# Substitutions in a nanobody against a TIGR02453 family protein

The target is a TIGR02453 family protein from Arcobacteraceae: MTFNGFKKEAIEFLIDLEMNNTKVWFENNRHIWEENILKPNVAFVEEMGETLEMLVPMINAKPKVSGSLFKIYRDTRFSKDKTPMKDKIGIIFWQGGAHRMQSASYYIFYNIEQYYIATGIRTFKPPLLKAYRKYIQNKTNARNLHKILEDIKQKGYKLPDPKYKRLPQGFKEEDEYSYLSKYNAMFGFVTYDIDDVFFTEEIVDKTFKVYQDMDNLREWLYELTLTVED

The starting nanobody, numbered sequentially along its chain: EVQLVESGGGLVQPGGSLRLSCAASGFPFSLYIMGWFRQAPGQEREFVALIGRKPTNTDYEDSAKGRFTISRDNAKNTVYLQMNSLKPEDTGVYFCAAGILLSRKPEDFDYWGQGTQVTVSS

Predicted complex (target, then binder):
């Protein structure tokens, strides 16, 4: 399947979905979602997956729902918004054999206003958080992460806010780079208003440039994930 | 049916003020980007101002900055253009437009009103 850009009809569908966010409406309009969101996203995964092999030869690029494509259905257990479908579309590529959300990853998300491109890991679950804290107690690992994060900021990309206000057990204020222990996620990102590029094949190259600019973070995180004990 | 109905145009002296209104119906107004365009006789429609889905997200053509204010009231499905310090070169038919993309280009707007005449003359 050839990727020719994301569709304006995808944005129109998301507007309609916001006004009609019920399972019945979605099922009656599933064919619009399939033609204007699912199929273009499958094509994007195929083309971006080939492109990403330049960075990660065995990248996971699985052009299907619950592969690289996130489900449209909302997990309402922890959300104030109880509508059954999400208002954004997400795509993930990941390195390695672990769960995609606990792996070094490349992301793109879009909604009716913006698309956002990210590289990293969005939340460390307890095994990965434990490994992360141990990993950054090594001064070389912490220094390397610090330099990667400074380079990402110098390129104009954003970083998440720290999760914790206080240092966890085993970290001291006087330790160089101790601030890194206050995070439970590590990723760089950028947000763009939807523009003409989004609707053309050039979005592949634009997105790849962002991933490439942050690829040292992906590599650092991949090496971290290899230290997680089963 | 989508409708955009402009009002508030008229004849005004240089330095005067006008407030344009655009009442919208037939589409989910709060999810659309709204804009104002102006057309003088024999000219193409020119961008004047737009306002995003968030009311603080505004953009103006250079000569309008500091003189014009675009605003929206989602409860009334209405967009406004407050025009102060009006100049003869502001003369034209003012059109309300609605689209789904942040763009100054007329072709990126999906719905258009019929226009309201603004004349600035001494």
């Amino acid at each position: 399947m050839t990727f020719n850009g994301f569709k304006k009809e995808a944005i129109e569908f998301l507007i309609d979905l916001e006004m009609n966010n019920t399972k019945v409406w979605f099922e009656n309009n599933r064919h619009i979602w399939e033609e204007n969101i699912l199929k273009p996203n499958v094509a994007f995964v195929e083309e971006m997956g080939e492109t990403l092999e330049m960075l990660v030869p065995m990248i996971n690029a699985k052009p299907k729902v619950s592969g690289s494509l996130f489900k449209i259905y909302r997990d309402t257990r922890f959300s104030k918004d109880k509508t059954p479908m999400k208002d954004k579309i997400g795509i993930i590529f990941w390195q390695g054999g672990a769960h995609r959300m606990q792996s070094a990853s490349y992301y793109i998300f879009y909604n009716i206003e913006q698309y956002y491109i990210a590289t990293g890991i969005r939340t460390f679950k307890p095994p990965l958080l434990k490994a992360y804290r141990k990993y950054i107690q090594n001064k070389t690992n912490a220094r390397n992460l610090h330099k990667i994060l400074e380079d990402i900021k110098q390129k104009g990309y954003k970083l998440p806010d720290p999760k914790y206000k206080r240092l966890p057990q085993g970290f001291k204020e006087e330790d160089e780079y101790s601030y890194l222990s206050k995070y439970n996620a590590m990723f760089g990102f950028v947000t763009y208003d939807i523009d003409d590029v989004f609707f053309t094949e050039e979005i592949v190259d634009k997105t790849f440039k962002v991933y490439q600019d942050m690829d040292n973070l992906r590599e650092w995180l991949y090496e971290l994930t290899l230290t997680v004990e089963d | 049916e989508v409708q955009l109905v402009e009002s508030g145009g008229g004849l005004v002296q240089p330095g005067g003020s006008l407030r344009l209104s655009c009442a919208a119906s037939g589409f989910p107004f709060s999810l659309y980007i709204m804009g104002w365009f102006r057309q003088a006789p024999g000219q193409e429609r020119e961008f004047v101002a737009l306002i995003g889905r968030k009311p603080t997200n505004t953009d103006y053509e250079d000569s309008a900055k500091g003189r014009f204010t675009i605003s929206r009231d989602n409860a009334k499905n209405t967009v406004y253009l407050q025009m102060n310090s009006l100049k003869p070169e502001d003369t034209g038919v003012y059109f309300c437009a609605a689209g789904i993309l942040l763009s100054r280009k007329p072709e990126d707007f999906d719905y258009w009103g019929q226009g309201t005449q603004v004349t600035v003359s001494s």

Every structure and binding change described here is a computational prediction, not an experimental observation.

1. Changing Leu101 to Asp in the nanobody's CDR3 loop is predicted to weaken binding greatly. The leucine rests against target Phe199, whereas the variant cannot be placed reliably. Aspartate probably gives up a hydrophobic contact while bringing negative charge near the target's Asp195 and Asp196. The starting design remains the incumbent, the best so far.

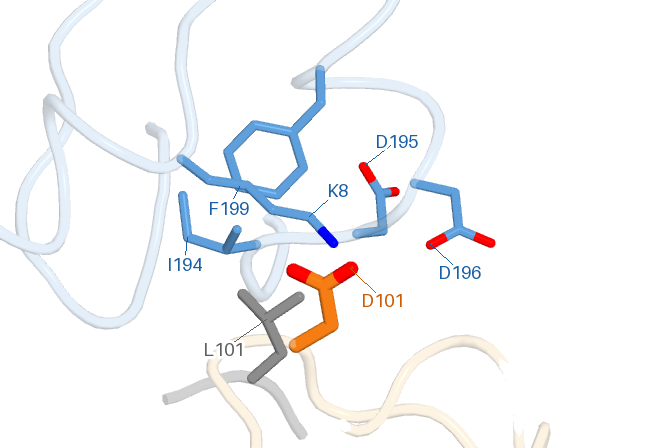
Leu101 to Asp near target Asp195, Asp196 and Phe199, with the old side chain gray, the new one orange and target residues blue. Throughout, dashed lines are the polar contacts of just the one model drawn; the text follows the consensus of the predictions, so the two can differ.

2. This candidate combines Leu31 to Trp in CDR1, Arg53 to Ile and Lys54 to Tyr in CDR2, and Lys105 to Arg in CDR3, and is strongly disfavored by the calculation. In the incumbent, Leu31 lies against target Ile15, Glu18 and Met19. Arg53 hydrogen-bonds to the backbone of target Ile112 and forms a salt bridge with Glu113, which Lys54 only grazes, while Lys105 pairs with target Asp196. Isoleucine cannot reproduce arginine's polar contacts, but with no dependable structure and several changes, the blame cannot be assigned.

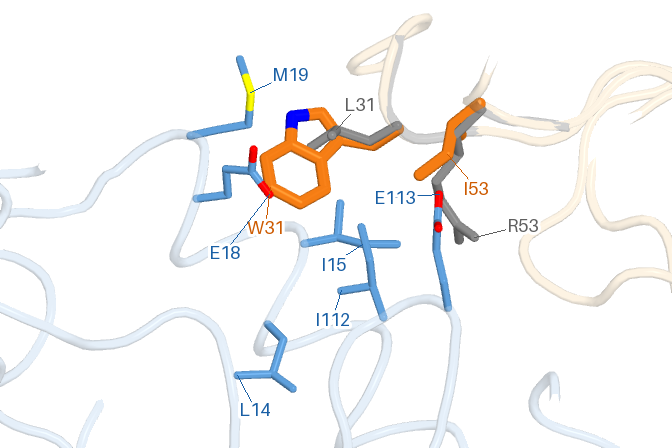
Leu31 to Trp and Arg53 to Ile, overlaid on the incumbent's pose near target Ile15, Met19, Ile112 and Glu113.

3. Pairing Leu31 to Asn with Leu102 to Val in CDR3 gives a much poorer predicted binder. Its position on the target is uncertain. Polar asparagine may suit target Ile15 and Met19 badly, and the shorter valine may lose Leu102's contact with target Asp193. Either could contribute.

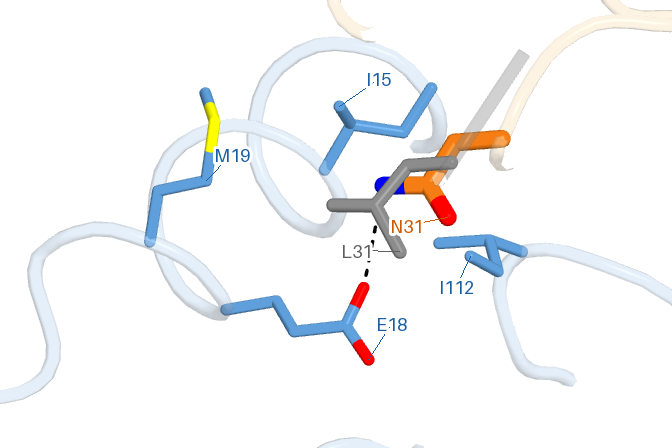
Leu31 to Asn beside target Ile15, Glu18, Met19 and Ile112.

4. Tyr32 to Trp, in CDR1, is predicted to be damaging. The tyrosine leans on target Ile15, but no trustworthy arrangement emerges for the larger ring, so the contacts do not explain the loss.

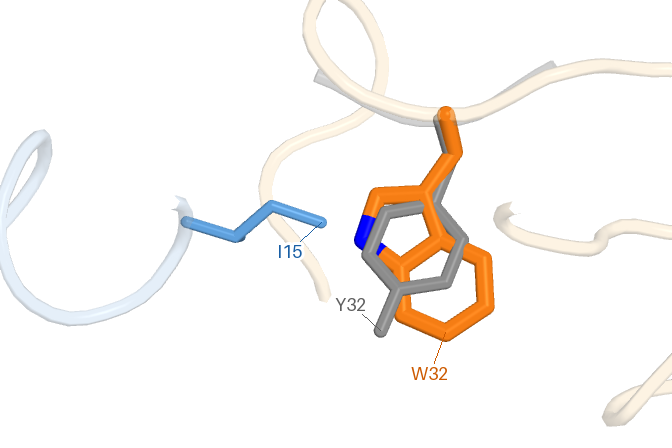
Tyr32 to Trp next to target Ile15.

5. Tyr32 to Trp, now with Asp110 to Ser in CDR3, is predicted to strengthen binding. Tryptophan keeps the contact with target Ile15 and extends to Glu12. Serine gives up Asp110's salt bridge to target Lys8 and just brushes Glu12. Elsewhere, binder Pro28 gains contact with target Ile15 as binder Ile100 loses it, and Leu101 reaches target Asp195 and Asp196. Since tryptophan alone is disfavored, serine makes the difference in this background, perhaps by removing a negative charge near target Glu12. Whether it would help without tryptophan is untested. Both substitutions enter the new incumbent.

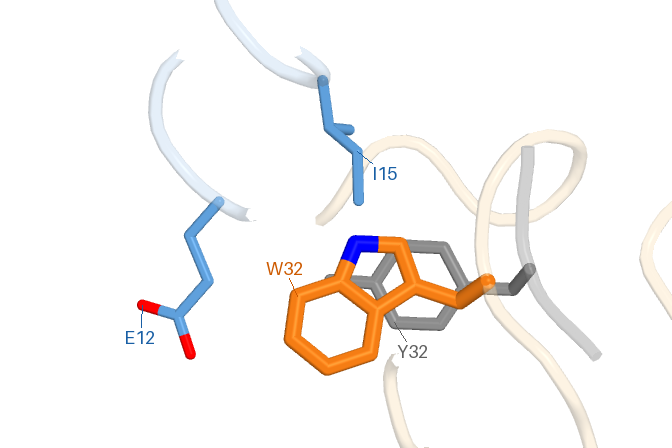
Tyr32 to Trp with target Glu12 and Ile15.

6. With Leu101 to Tyr, the nanobody is expected to be a stronger binder. Tyrosine preserves leucine's contacts with target Ile194, Asp195, Asp196 and Phe199 and adds a hydrogen bond to Asp196. An uncharged ring with a polar tip plausibly suits this partly hydrophobic, partly acidic patch. Binder Arg53 also regains its salt bridge to target Glu113, while Pro28 slips off target Ile15. Tyr101 is carried forward.

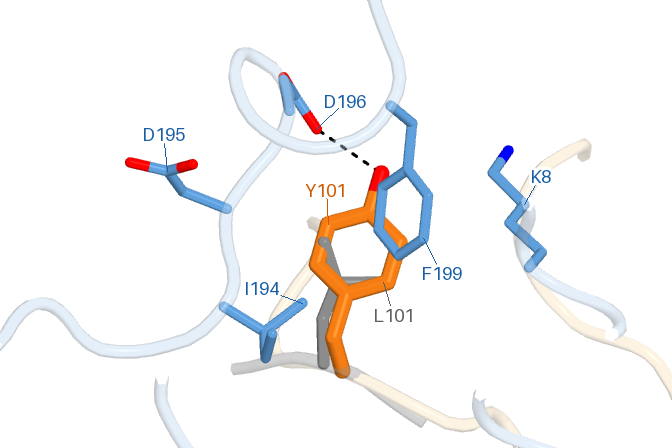
Leu101 to Tyr among target Ile194, Asp195, Asp196 and Phe199.

7. Thr56 to Asp in CDR2, together with Ile100 to Val, Asp108 to Ala and Phe109 to Tyr in CDR3, is favored by the calculation. Like the incumbent's isoleucine, which in this comparison reaches target Ile15, valine touches Lys8, Ile11 and Ile15, but it trades Phe199 for Glu12. Alanine sacrifices Asp108's salt bridge to target Lys8 yet removes a negative charge near target Asp196. That target aspartate gains a hydrogen bond from binder Ser103 and close contact with Lys105, and binder Pro28 returns to target Ile15. Positions 56 and 109 have no lasting contact before or after. Relief of repulsion is a reasonable explanation, though no substitution is isolated. All four join the incumbent.

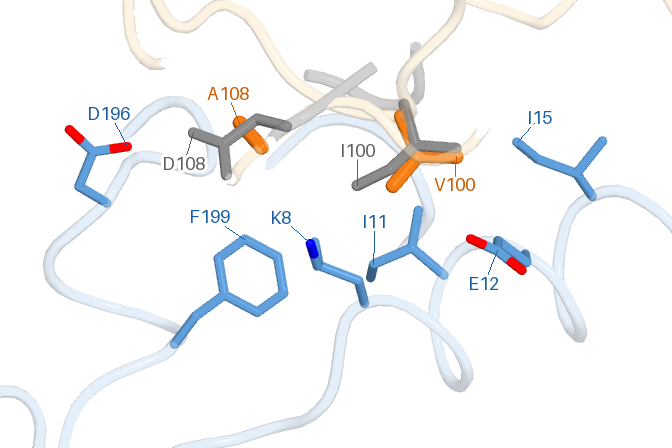
Ile100 to Val and Asp108 to Ala near target Lys8, Ile11, Glu12, Ile15, Asp196 and Phe199.

8. Leu31 to Lys is predicted to be tolerated, with no clear gain. Lysine stays against target Ile15, loses Met19 and forms a salt bridge with Glu18. Its long hydrocarbon stem may partly stand in for leucine, with the charge pair offsetting the lost packing. The incumbent keeps Leu31.

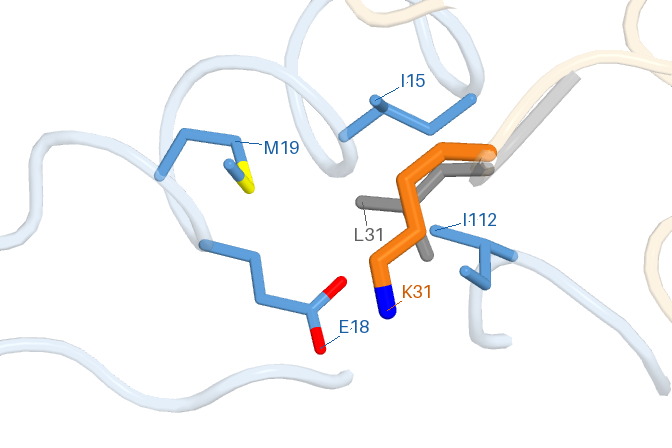
Leu31 to Lys beside target Ile15, Glu18 and Met19.

9. Changing Pro106 to Val in CDR3 leaves predicted binding about the same. Neither side chain holds a contact with the target, which probably explains the indifference, although binder Val100 loses touch with target Lys8. The substitution is not kept.

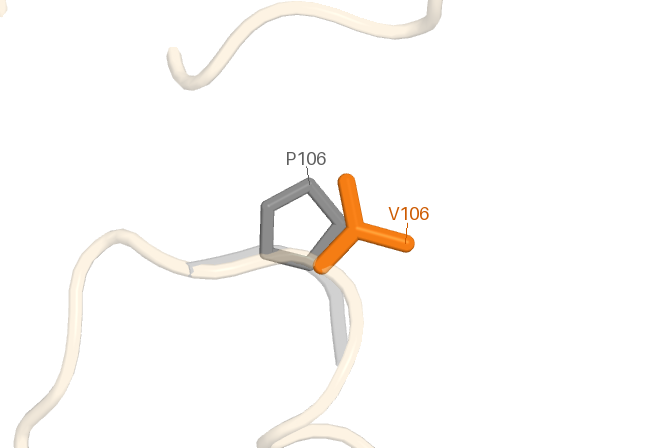
Pro106 to Val, with no target residue near enough to be drawn.

10. Leu31 to Asn, plus the CDR3 substitutions Val100 to Trp, Ser103 to Arg and Glu107 to Tyr, is predicted to be severely damaging. The modelled complex is too uncertain to supply new contacts. Tryptophan may be too bulky where Val100 meets the target helix from Lys8 to Ile15, arginine may disrupt Ser103's hydrogen bond to target Asp196, and asparagine again replaces a hydrophobic leucine. Glu107's hydrogen bond to target Lys8 involves backbone, so that substitution's effect is harder to guess. None can be singled out.

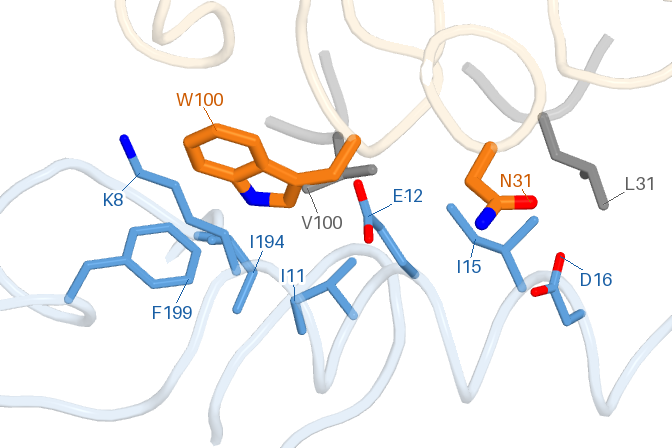
Val100 to Trp and Leu31 to Asn, with target Lys8, Ile11, Glu12, Ile15 and Phe199.

11. A candidate carrying Leu31 to Phe, Trp32 to Val, Arg53 to Leu and Ser103 to Lys is expected to be a far weaker binder. It has no well-defined placement, and every replaced residue had a role. Leu31 and Trp32 cover target Ile15 and its neighbors, while Arg53 and Ser103 hydrogen-bond to target Ile112 and Asp196, respectively. Disturbing all three loops together may remove too much support.

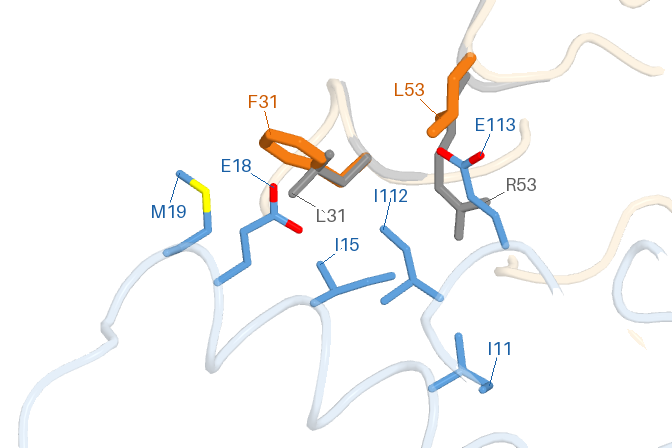
Leu31 to Phe and Arg53 to Leu, overlaid on the incumbent's pose near target Ile15, Met19, Ile112 and Glu113.

12. Combining Leu31 to Lys with Pro106 to Val is predicted to be neutral. The contacts repeat those of the separate substitutions: Lys31 exchanges target Met19 for a salt bridge to Glu18, and Val100 leaves target Lys8. No joint benefit appears, and the incumbent stands.

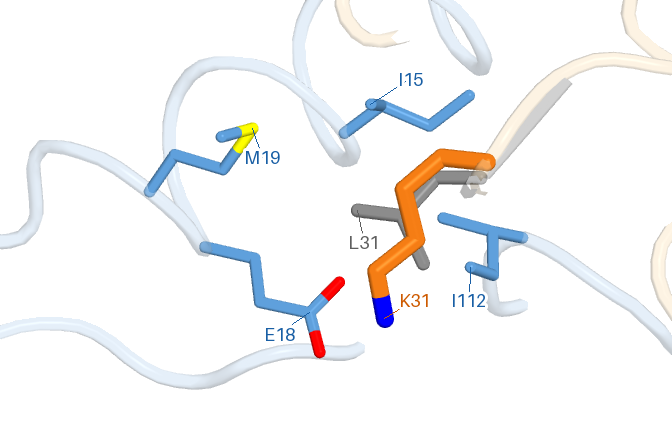
Leu31 to Lys near target Ile15, Glu18, Met19 and Ile112.

13. Tyr101 to Trp makes little difference to predicted binding. Tryptophan retains contact with target Lys8, Ile194, Asp195 and Phe199, and still hydrogen-bonds to Asp196, though it no longer nestles against it. Binder Val100 again loses target Lys8. Either aromatic hydrogen-bond donor seems to fit here, and tyrosine stays.

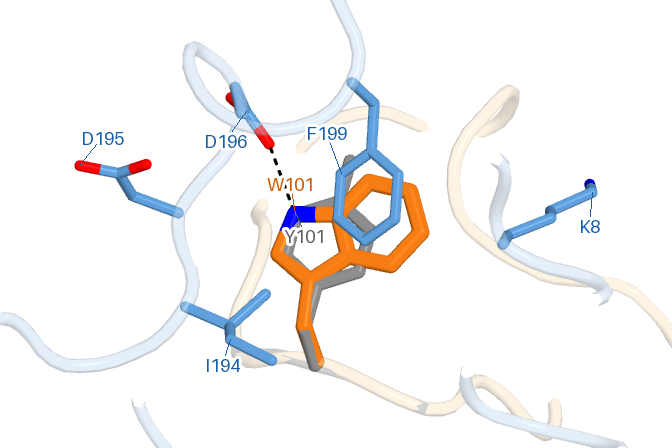
Tyr101 to Trp among target Lys8, Ile194, Asp195, Asp196 and Phe199.

14. The calculation disfavors Arg53 to Tyr. Arginine lies against target Ile112 and hydrogen-bonds to its backbone. Tyrosine instead touches and hydrogen-bonds to target Glu113, which also gains a salt bridge from binder Lys54. These new interactions apparently do not repay the lost hold on Ile112, and Arg53 remains.

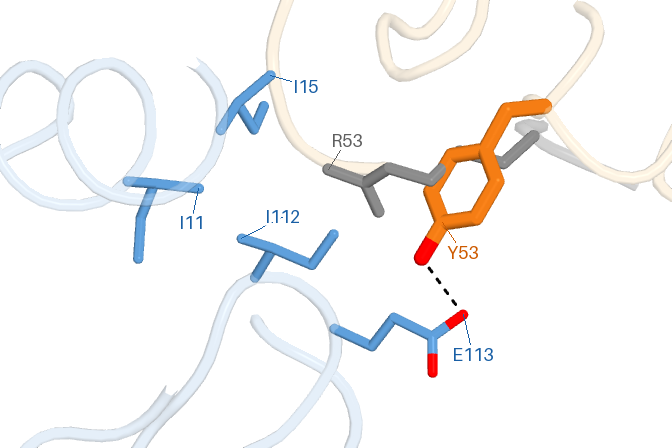
Arg53 to Tyr near target Ile11, Ile15, Ile112 and Glu113.

15. Tyr101 to Gln yields a poorer predicted binder. Glutamine keeps the hydrogen bond to target Asp196 and still touches Ile194, Asp195 and Phe199, but loses packing against Lys8 and Asp196. Binder Val100 also leaves target Glu12 and Ile15. New contacts from Leu31 to target Glu18 and from Leu102 to target Asp193 and the Ile194 backbone do not compensate. The hydrogen bond alone seems insufficient without a broad ring, so the incumbent is unchanged.

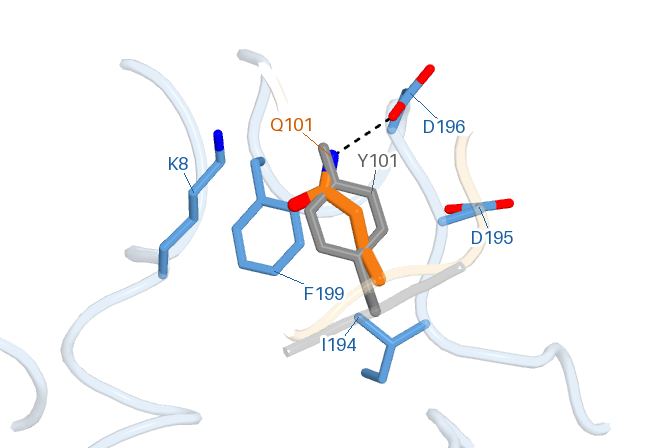
Tyr101 to Gln among target Lys8, Ile194, Asp195, Asp196 and Phe199.

The best design overall is candidate 7, which carries Tyr32 to Trp, Thr56 to Asp, Ile100 to Val, Leu101 to Tyr, Asp108 to Ala, Phe109 to Tyr and Asp110 to Ser. It is predicted to bind far more strongly than the starting nanobody, through a confidently modelled interface.

Its sequence is: EVQLVESGGGLVQPGGSLRLSCAASGFPFSLWIMGWFRQAPGQEREFVALIGRKPDNTDYEDSAKGRFTISRDNAKNTVYLQMNSLKPEDTGVYFCAAGVYLSRKPEAYSYWGQGTQVTVSS

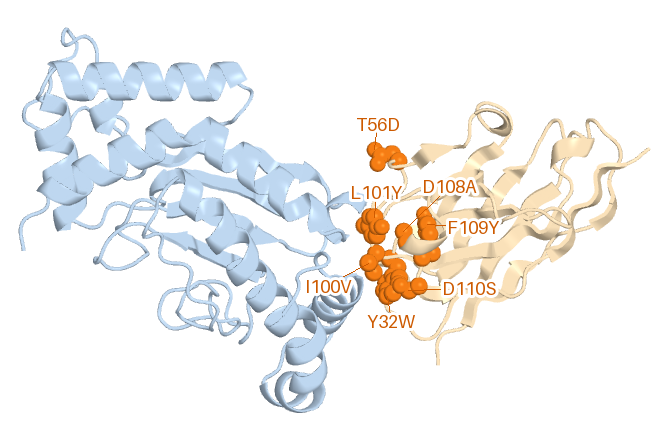
The final complex, with the target pale blue, the nanobody pale orange and side chains that differ from the start as orange spheres.

Against this target, the predictions favor hydrophobic cover for the helical face bearing Ile11, Ile15 and Met19, supplied by binder Pro28, Leu31, Trp32 and Val100. Lysine is tolerated at 31, and Trp32 is favored only alongside Ser110. At binder position 101, they favor tyrosine or tryptophan, an aromatic side chain that can lie against target Phe199 and hydrogen-bond to Asp196. Binder Ser103 and Lys105 give that aspartate further polar partners, and arginine is preferred to tyrosine at 53, where it holds the backbone of target Ile112.

The calculations argue against aspartate or glutamine at 101. The favored designs also replace the aspartates at 108 and 110 with small neutral residues, suggesting that avoiding the target's acidic side chains can be worth losing a salt bridge to its Lys8. Candidates that replace several contact residues across different loops at once are strongly disfavored, although their individual substitutions cannot be judged from those results.